The target is a PadR family transcriptional regulator from a Gemmatimonadota bacterium, or possibly one domain of it. The binder is a 72-residue minibinder.

Target sequence: MARTKRPEDLLPLTPQVYGVLLALGDETRHGYAIIQEFERRTGEQGTLLPGSLYNTLGRMLRAGLVEEVPAPPDETDHRRRYYHSTPFGKAVARAESARLARLLRLAEANDLLVDPA

Starting binder sequence: QSSEEEEERFYASVDEILADGVDDPAAEEIYAAVRDNDAEGFARLLRELAPHLSEDRLRSLLRDFDRAIGRQ

Folding the sequences together gives this model.
Amino acid sequence: MARTKRPEDLLPLTPQVYGVLLALGDETRHGYAIIQEFERRTGEQGTLLPGSLYNTLGRMLRAGLVEEVPAPPDETDHRRRYYHSTPFGKAVARAESARLARLLRLAEANDLLVDPA
Amino acid sequence: QSSEEEEERFYASVDEILADGVDDPAAEEIYAAVRDNDAEGFARLLRELAPHLSEDRLRSLLRDFDRAIGRQ
């Protein structure tokens, strides 16, 4: 039996999964760097605690959205583990962005969109 | 209720234990042991890196680990 996963089959993403994909982008980051980037970009404090991050990463690894990669050559602490999004993870992030964009267009059509960010 | 909720609660309890000053790379090793379902490594790392944890608390955490992560 062939297992076929399309990006839309994983939607909707939880805020944590989508946020991790956004924080990674095309970069390679260790776990705490993902938290720092997530908080920097969203401005939301306390929304991604370390336990939540590592639980989320575990699920994303199992789903093929991210993979663990070797540390970059400038990393001096061998305990750090590094991650990047896979091509499938990027496709899933794009699909979620498209889903959210459709919802925002509906909100605008219903006069429910206020000050844009 | 769900196994996902039990996992989430377990990770949150580890957050509270590690908030007392385990540095980022050491914490990363502990969370990786949980993610990899490595109860022996988890216990070993906690004994080394959080030595103020009582054996009773560690034993309770290992029971919680088995329940929430070990899926037994």
């Amino acid at each position: 039996m062939a297992r076929t996963k399309r990006p839309e089959d994983l939607l909707p993403l939880t805020p944590q999964v989508y946020g991790v994909l956004l924080a990674l982008g095309d970069e390679t980051r260790h776990g705490y760097a993902i938290i720092q980037e997530f908080e920097r970009r969203t401005g939301e404090q306390g929304t991604l605690l370390p336990g939540s991050l590592y639980n989320t990463l575990g699920r994303m690894l199992r789903a093929g959205l991210v993979e663990e990669v070797p540390a970059p050559p400038d990393e001096t602490d061998h305990r750090r583990r590094y991650y990047h999004s896979t091509p499938f993870g990027k496709a899933v992030a794009r699909a979620e962005s498209a889903r959210l964009a459709r919802l925002l267009r509906l909100a605008e059509a219903n006069d429910l969109l206020v000050d844009p960010a | 209720q769900s196994s996902e909720e039990e996992e989430e609660r377990f990770y949150a309890s580890v957050d509270e234990i590690l908030a007392d000053g385990v540095d980022d790379p050491a914490a990363e090793e502990i969370y990786a042991a949980v993610r990899d379902n490595d109860a022996e490594g988890f216990a070993r790392l906690l004994r080394e890196l959080a030595p103020h944890l009582s054996e009773d608390r560690l034993r309770s955490l290992l029971r919680d680990f088995d329940r929430a992560i070990g899926r037994q």

The site on the target includes a helical stretch bearing Pro50, Gly51, Ser52, Tyr54, Asn55, Arg59 and Arg62. Nearby lie Tyr32 and a loop carrying Arg79, Arg80 and Arg81. The binder faces this surface with its first two helices and the loop between them.

All structures and binding effects described here are computed, and none has been measured. Each variant is compared with its parent, the best design up to that point.

## Variant 1: positions 32 and 36

What do Ala32→Leu and Asp36→Asn do in the binder's second helix?

Result: Predicted binding is essentially unchanged, so the parent stays. Leu32 rests against target Arg81 as alanine does, while Asn36 gives up the aspartate's salt bridge to that arginine. Either the bridge matters little or the larger leucine makes up for it.

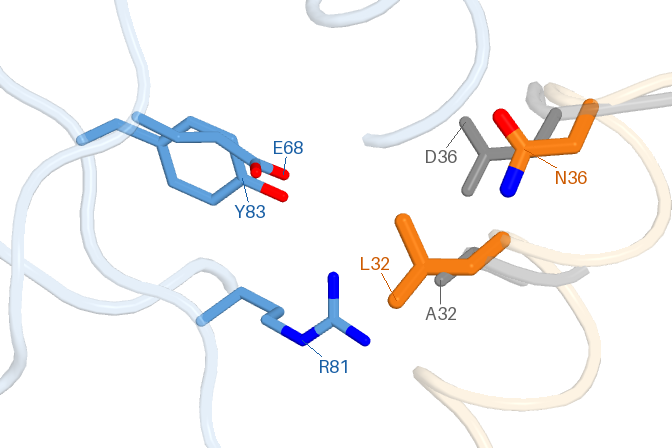
Ala32→Leu and Asp36→Asn near target Glu68, Arg81 and Tyr83, with old side chains gray, new ones orange and target residues blue. Only one of the repeated predictions is pictured each time, with dashes for its possible hydrogen bonds; the discussion ignores those that don't recur across predictions.

## Variant 2: positions 31 and 32

How does the same helix respond to Tyr31→Phe with Ala32→His?

Result: The pair is predicted to strengthen binding, and this variant becomes the parent. Phe31 keeps the tyrosine's contacts with target Pro50, Gly51 and Tyr54, so the hydroxyl seems dispensable. His32 still meets target Arg81, but also lies against Tyr54 and hydrogen-bonds to it and to the Arg79 backbone. These additions plausibly explain the gain, although neither substitution is tested alone.

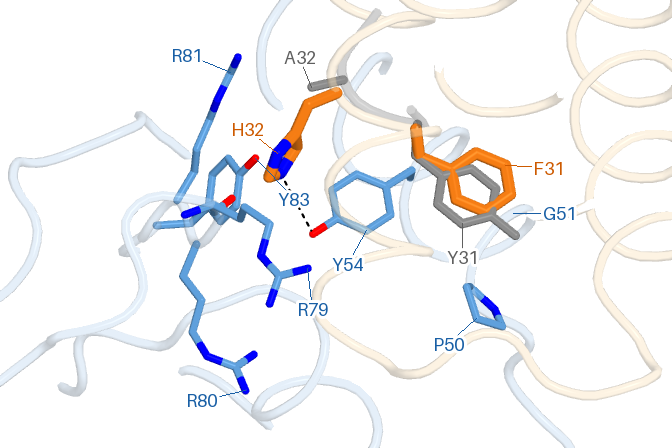
Tyr31→Phe and Ala32→His with target Pro50, Gly51, Tyr54 and Arg79 to Arg81.

## Variant 3: positions 4 and 15

What follows from Glu4→Gly and Asp15→Tyr in the binder's first helix?

Result: Binding is predicted to weaken sharply, and the parent is kept. No reliable bound arrangement emerges. In the parent, Glu4 contacts target Arg59, and Asp15 hydrogen-bonds to the backbone of target Gly51 and Ser52. This pair cannot show which substitution is responsible.

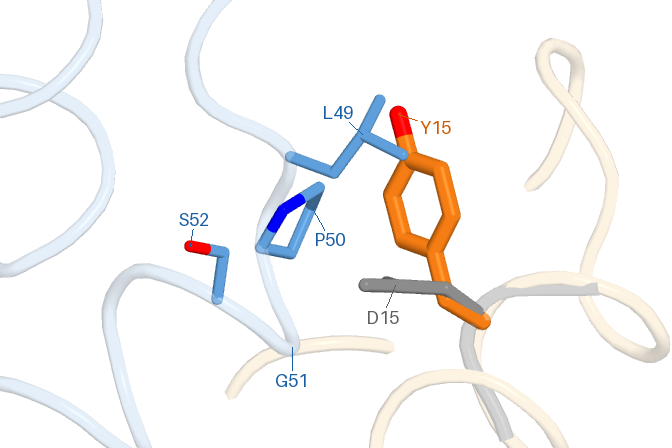
Asp15→Tyr beside target Leu49 to Ser52, with the variant laid onto the parent's pose.

## Variant 4: position 31

What happens when the binder's Phe31→Leu trades a ring for a branched side chain?

Result: The substitution leaves predicted binding about level and is not carried forward. Leucine reaches the same target residues, Pro50, Gly51 and Tyr54. This patch appears to accept nonpolar bulk whether or not it is aromatic.

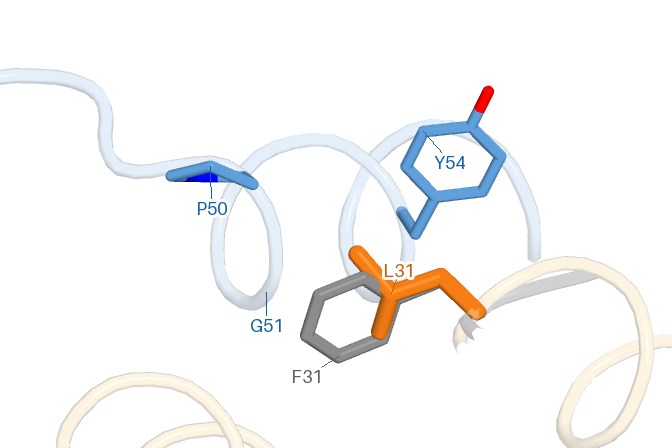
Phe31→Leu against target Pro50, Gly51 and Tyr54.

## Variant 5: position 31

And if Phe31→Gly removes the binder's side chain altogether?

Result: This is predicted to weaken binding greatly, so Phe31 stays. Glycine only grazes target Tyr54 and loses Pro50 and Gly51. Elsewhere, salt bridges from binder Glu7 and Glu28 disappear, though other contacts form. An unfilled patch is the likely cost, perhaps compounded by glycine's tendency to loosen helices.

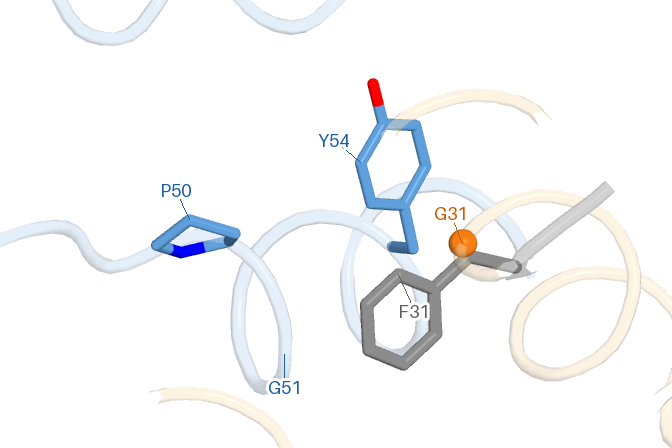
Phe31→Gly facing target Pro50, Gly51 and Tyr54.

## Variant 6: position 15

What does Asp15→Tyr do to the binder on its own?

Result: A large weakening is predicted, and the variant is dropped. Again the binder finds no dependable placement, so this substitution suffices to explain variant 3. A small carboxylate suits the exposed backbone amides at target Gly51 and Ser52, near the start of a helix. Tyrosine probably cannot reproduce those hydrogen bonds in so little room.

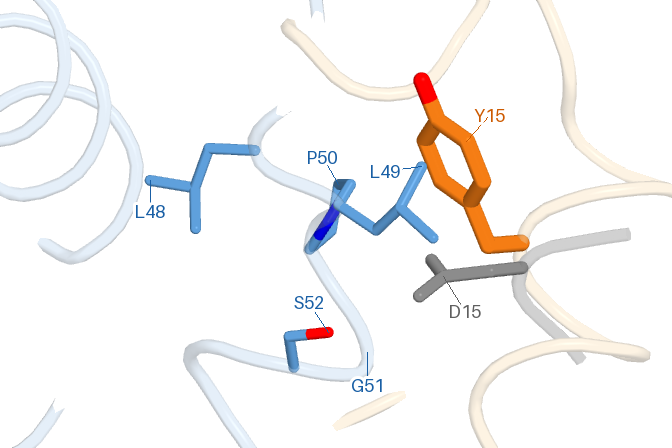
Asp15→Tyr next to target Leu48 to Ser52.

## Variant 7: positions 8, 11 and 31

How does the binder fare with Glu8→Leu, Tyr11→Arg and Phe31→Met together?

Result: The trio is predicted to weaken binding severely and is set aside. The modelled complex is too uncertain for its contacts to be read. In the parent, Glu8 is peripheral, while Tyr11 and Phe31 both cover target Gly51 and Tyr54. Putting a positive charge at position 11 on this arginine-rich target is a plausible cause, but it is not isolated.

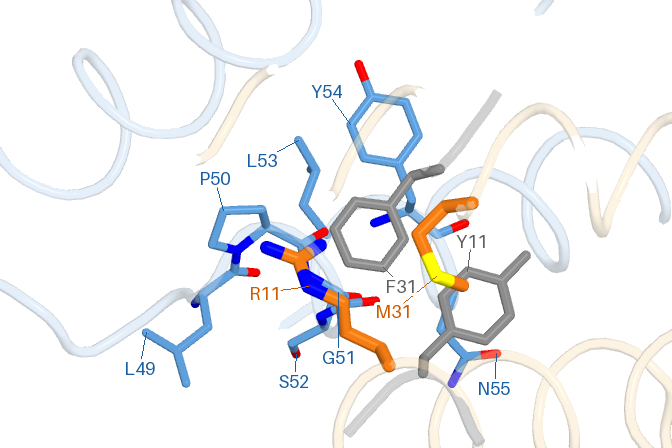
Tyr11→Arg and Phe31→Met near target Leu49 to Asn55, with the variant laid onto the parent's pose.

## Variant 8: position 11

What is the effect of Tyr11→Asn alone in the binder's first helix?

Result: Predicted binding weakens drastically, so Tyr11 is retained. No trustworthy docking remains. The tyrosine spans target Gly51, Tyr54 and Asn55, and glycine's lack of a side chain leaves room for a broad ring to lie close. Short, polar asparagine probably cannot cover that surface.

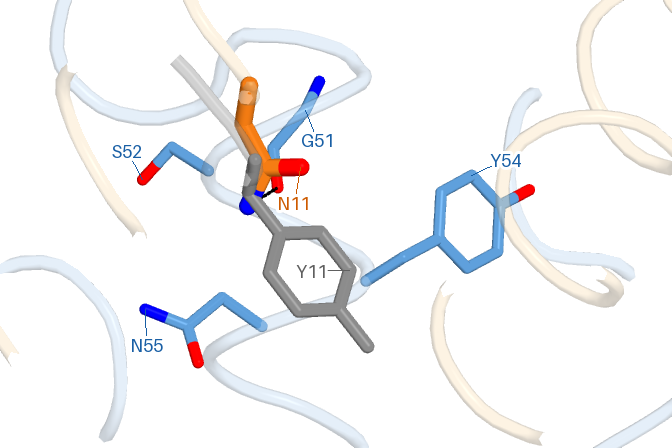
Tyr11→Asn beside target Gly51, Ser52, Tyr54 and Asn55.

## Variant 9: position 35

What comes of Arg35→Leu in the binder's second helix?

Result: Leucine is predicted to strengthen binding and enters the new parent. Arg35 touches target Leu61, forms a salt bridge with Glu68 and hydrogen-bonds to Tyr83, but also sits near the like-charged Arg81. Leu35 exchanges all this for contact with target Tyr54, which also gains a hydrogen bond from binder Glu28. Less repulsion and more nonpolar contact may outweigh the lost polar bonds.

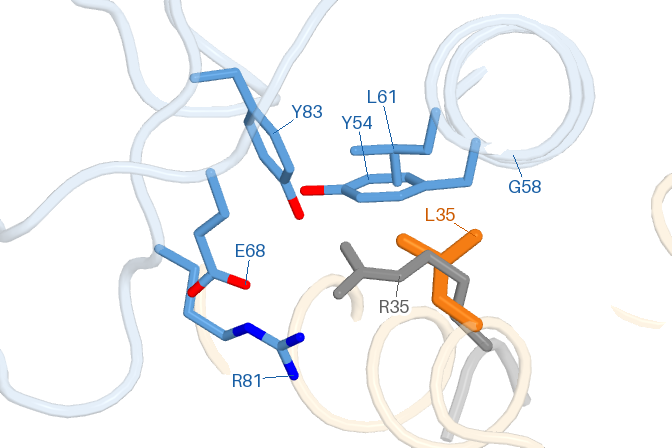
Arg35→Leu among target Tyr54, Leu61, Glu68, Arg81 and Tyr83.

## Variant 10: positions 20 and 40

What do Asp20→Ala in the binder's loop and Glu40→Ala in its third helix change?

Result: No appreciable shift in binding is predicted, and the parent stands. Neither position makes lasting contact with the target before or after, consistent with these charges being dispensable.

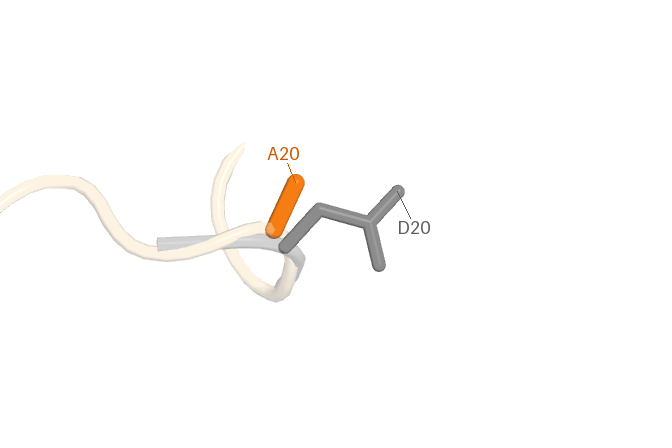
Asp20→Ala, with no target residue close enough to draw.

## Variant 11: positions 4 and 24

How do Glu4→Asn in the binder's first helix and Asp24→Asn in its loop affect binding?

Result: The prediction is about the same, so neither is adopted. Asn4 loses the glutamate's backbone hydrogen bond with target Arg59 and just brushes that residue. Asn24 stays against target Tyr32 and adds a hydrogen bond to it. The effects may be small, or they may cancel.

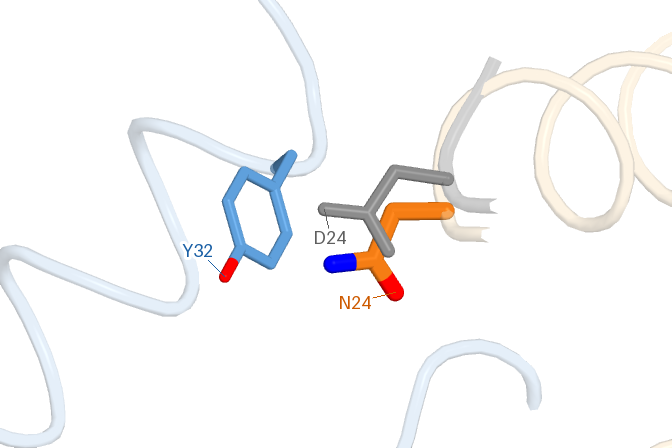
Asp24→Asn beside target Tyr32.

## Variant 12: positions 8 and 11

What happens to the binder with Glu8→Ala and Tyr11→Leu?

Result: Together they are predicted to weaken binding, and the parent is kept. Position 8 has only marginal contact either way. Leu11 still meets target Gly51 and Asn55 but misses Tyr54, with which binder Glu28 also loses contact. Leucine's shorter reach is the likelier cause, in keeping with variant 8, though Ala8 could contribute.

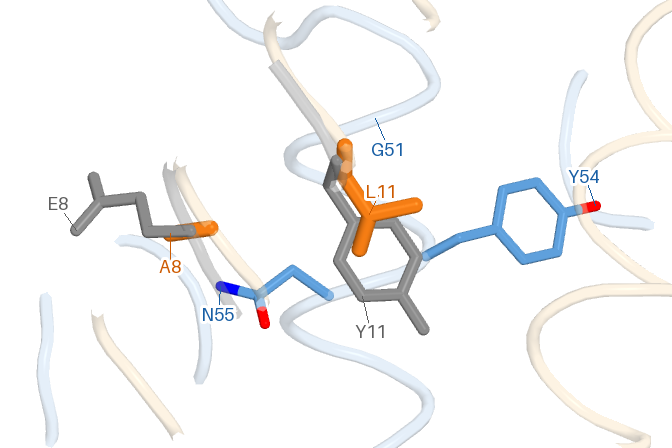
Tyr11→Leu and Glu8→Ala near target Gly51, Tyr54 and Asn55.

## Variant 13: position 23

What does Asp23→Pro do in the binder's loop?

Result: Predicted binding holds steady, and Asp23 stays. The parent's aspartate only skims target Arg79, and proline makes no persistent contact, so there appears to be little to lose.

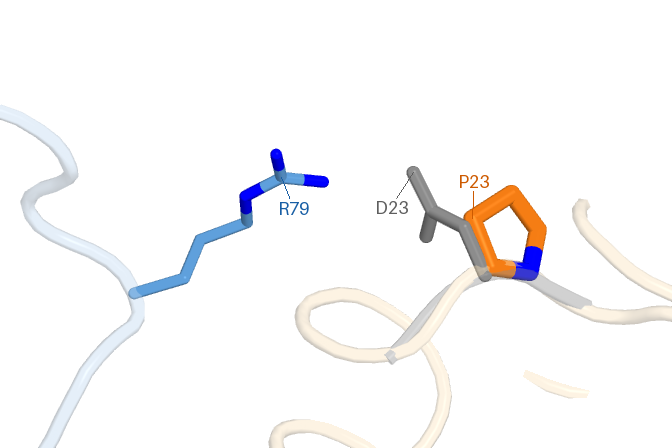
Asp23→Pro near target Arg79.

## Variant 14: position 39

What is the effect of Ala39→Lys in the binder's third helix?

Result: It makes no clear difference to predicted binding and is left out. Neither side chain engages the target, so the added charge is probably too distant to matter.

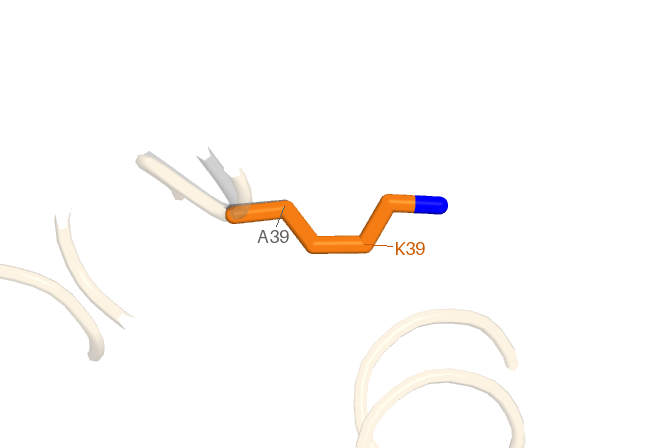
Ala39→Lys, with no target residue within drawing range.

## Variant 15: position 8

What follows when Glu8→Asp shortens an acidic side chain on the binder?

Result: Binding is predicted to stay much as it is, leaving the parent in place. Glu8 is only in glancing contact with target Asn55 and Arg59, whereas Asp8 hydrogen-bonds to the former and forms a salt bridge with the latter. The contacts do not explain the lack of gain, though exposed polar bonds often add little because they compete with water.

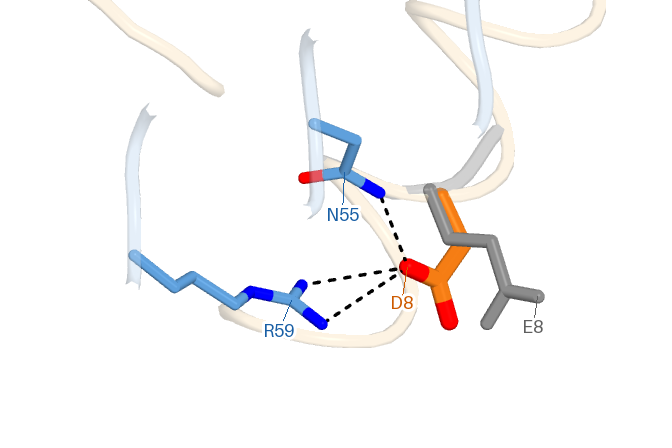
Glu8→Asp with target Asn55 and Arg59.

## Variant 16: positions 32 and 36

How does the binder's second helix take His32→Gln with Asp36→Glu?

Result: Weaker binding is predicted, so both are discarded. Gln32 keeps contact with target Arg81 but loses the histidine's packing and hydrogen bond with Tyr54. Glu36 loses the salt bridge to target Arg81 and approaches the like-charged Glu68. Either change could account for the decline.

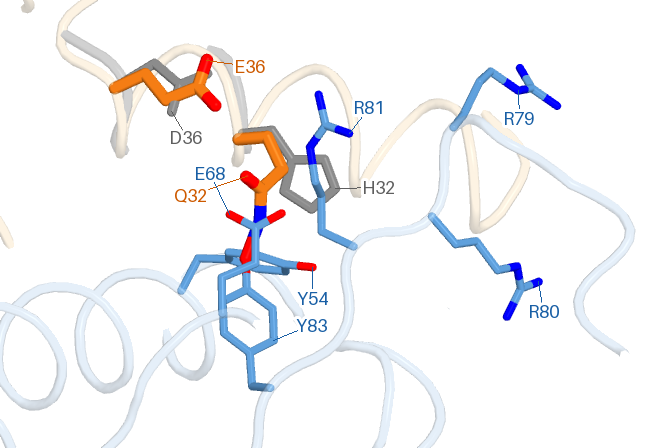
His32→Gln and Asp36→Glu near target Tyr54, Glu68 and Arg79 to Arg81.

## Variant 17: positions 7 and 35

What do Glu7→Tyr and Leu35→Val do, one in each of the binder's first two helices?

Result: They are predicted to weaken binding substantially, and the parent remains. Glu7 forms salt bridges with target Arg59 and Arg62, while Tyr7 makes only slight contact with Asn55 and Arg62. Val35 still touches target Tyr54. The lost charge pairing is the more obvious explanation, but valine is smaller and less suited to helices, so it may share the blame.

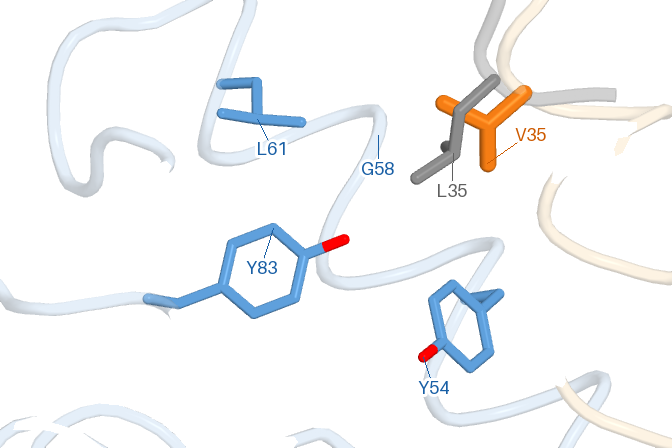
Leu35→Val near target Tyr54, Gly58, Leu61 and Tyr83.

## Variant 18: position 31

What does Phe31→Pro do within the binder's second helix?

Result: Proline is predicted to weaken binding markedly and is not kept. It contacts target Tyr54 but leaves Pro50 and Gly51, and binder Asp24 and Pro25 lose contacts too. As with glycine, the patch is probably underfilled, and proline's missing backbone amide hydrogen may also distort the helix.

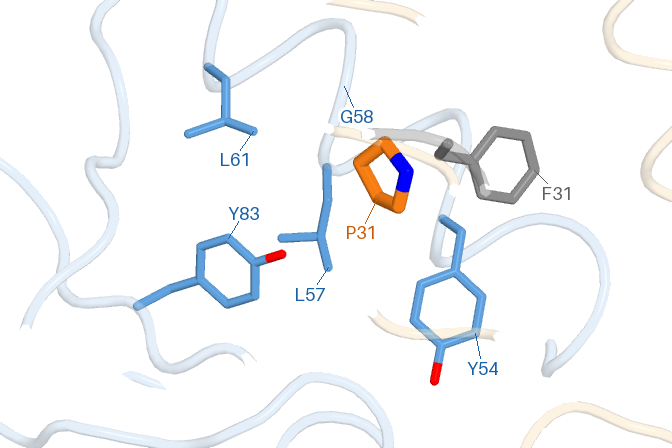
Phe31→Pro near target Tyr54, Leu57, Gly58, Leu61 and Tyr83, with the parent laid onto the new pose.

## Variant 19: positions 19, 20 and 27

What comes of Ala19→Pro and Asp20→Ala in the binder's loop, plus Ala27→Val in its second helix?

Result: The combination is predicted to strengthen binding, and all three are carried forward. Val27 reaches target Pro50, where the parent's alanine has no steady contact. Positions 19 and 20 remain off the target, but binder Asp23 now meets target Tyr32 and forms a salt bridge with Arg80, while Asp24 and Glu28 lose some contacts. Added nonpolar contact and a reshaped loop could both help, and no substitution can be credited alone.

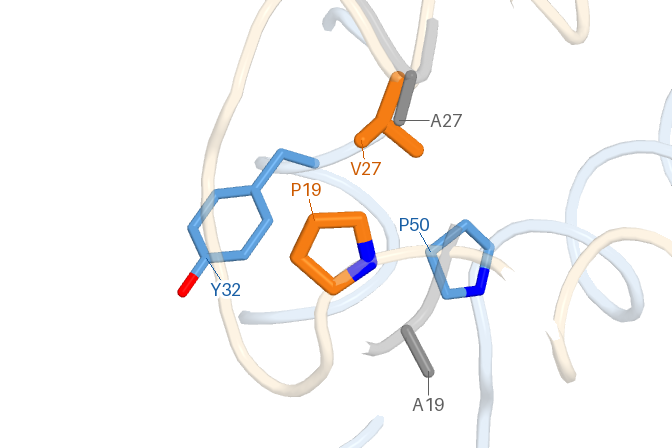
Ala27→Val and Ala19→Pro with target Tyr32 and Pro50.

## The best design and what the target favors

Variant 19 is the best design, with a confidently modelled interface and predicted binding far stronger than at the start. It carries Ala19→Pro, Asp20→Ala, Ala27→Val, Tyr31→Phe, Ala32→His and Arg35→Leu.

Final binder sequence: QSSEEEEERFYASVDEILPAGVDDPAVEEIFHAVLDNDAEGFARLLRELAPHLSEDRLRSLLRDFDRAIGRQ

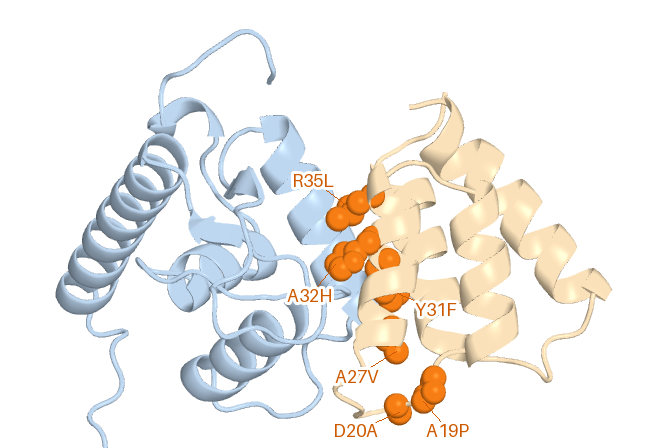
The whole final complex, with the target pale blue, the binder pale orange and side chains that differ from the start shown as orange spheres.

The predictions favor nonpolar cover over target Pro50, Gly51 and Tyr54. That means a broad ring such as tyrosine at binder position 11, phenylalanine or leucine at 31, and leucine rather than arginine at 35. Histidine at 32 and valine at 27 also belong to favored designs, though each arrives with other substitutions.

Around this core, the predictions favor a small hydrogen-bond acceptor, Asp15, against the target backbone at Gly51 and Ser52. Binder Glu7, Asp23, Glu28 and Asp36 pair with target arginines in the final model, but their individual worth is unsettled, and an extra salt bridge from position 8 brings no predicted gain.

The substitutions the predictions most clearly disfavor are bulky tyrosine at binder position 15, short polar asparagine at 11, and glycine or proline at 31. They also give reason for caution about replacing Glu7 or His32, or placing positive charge beside the target's arginines.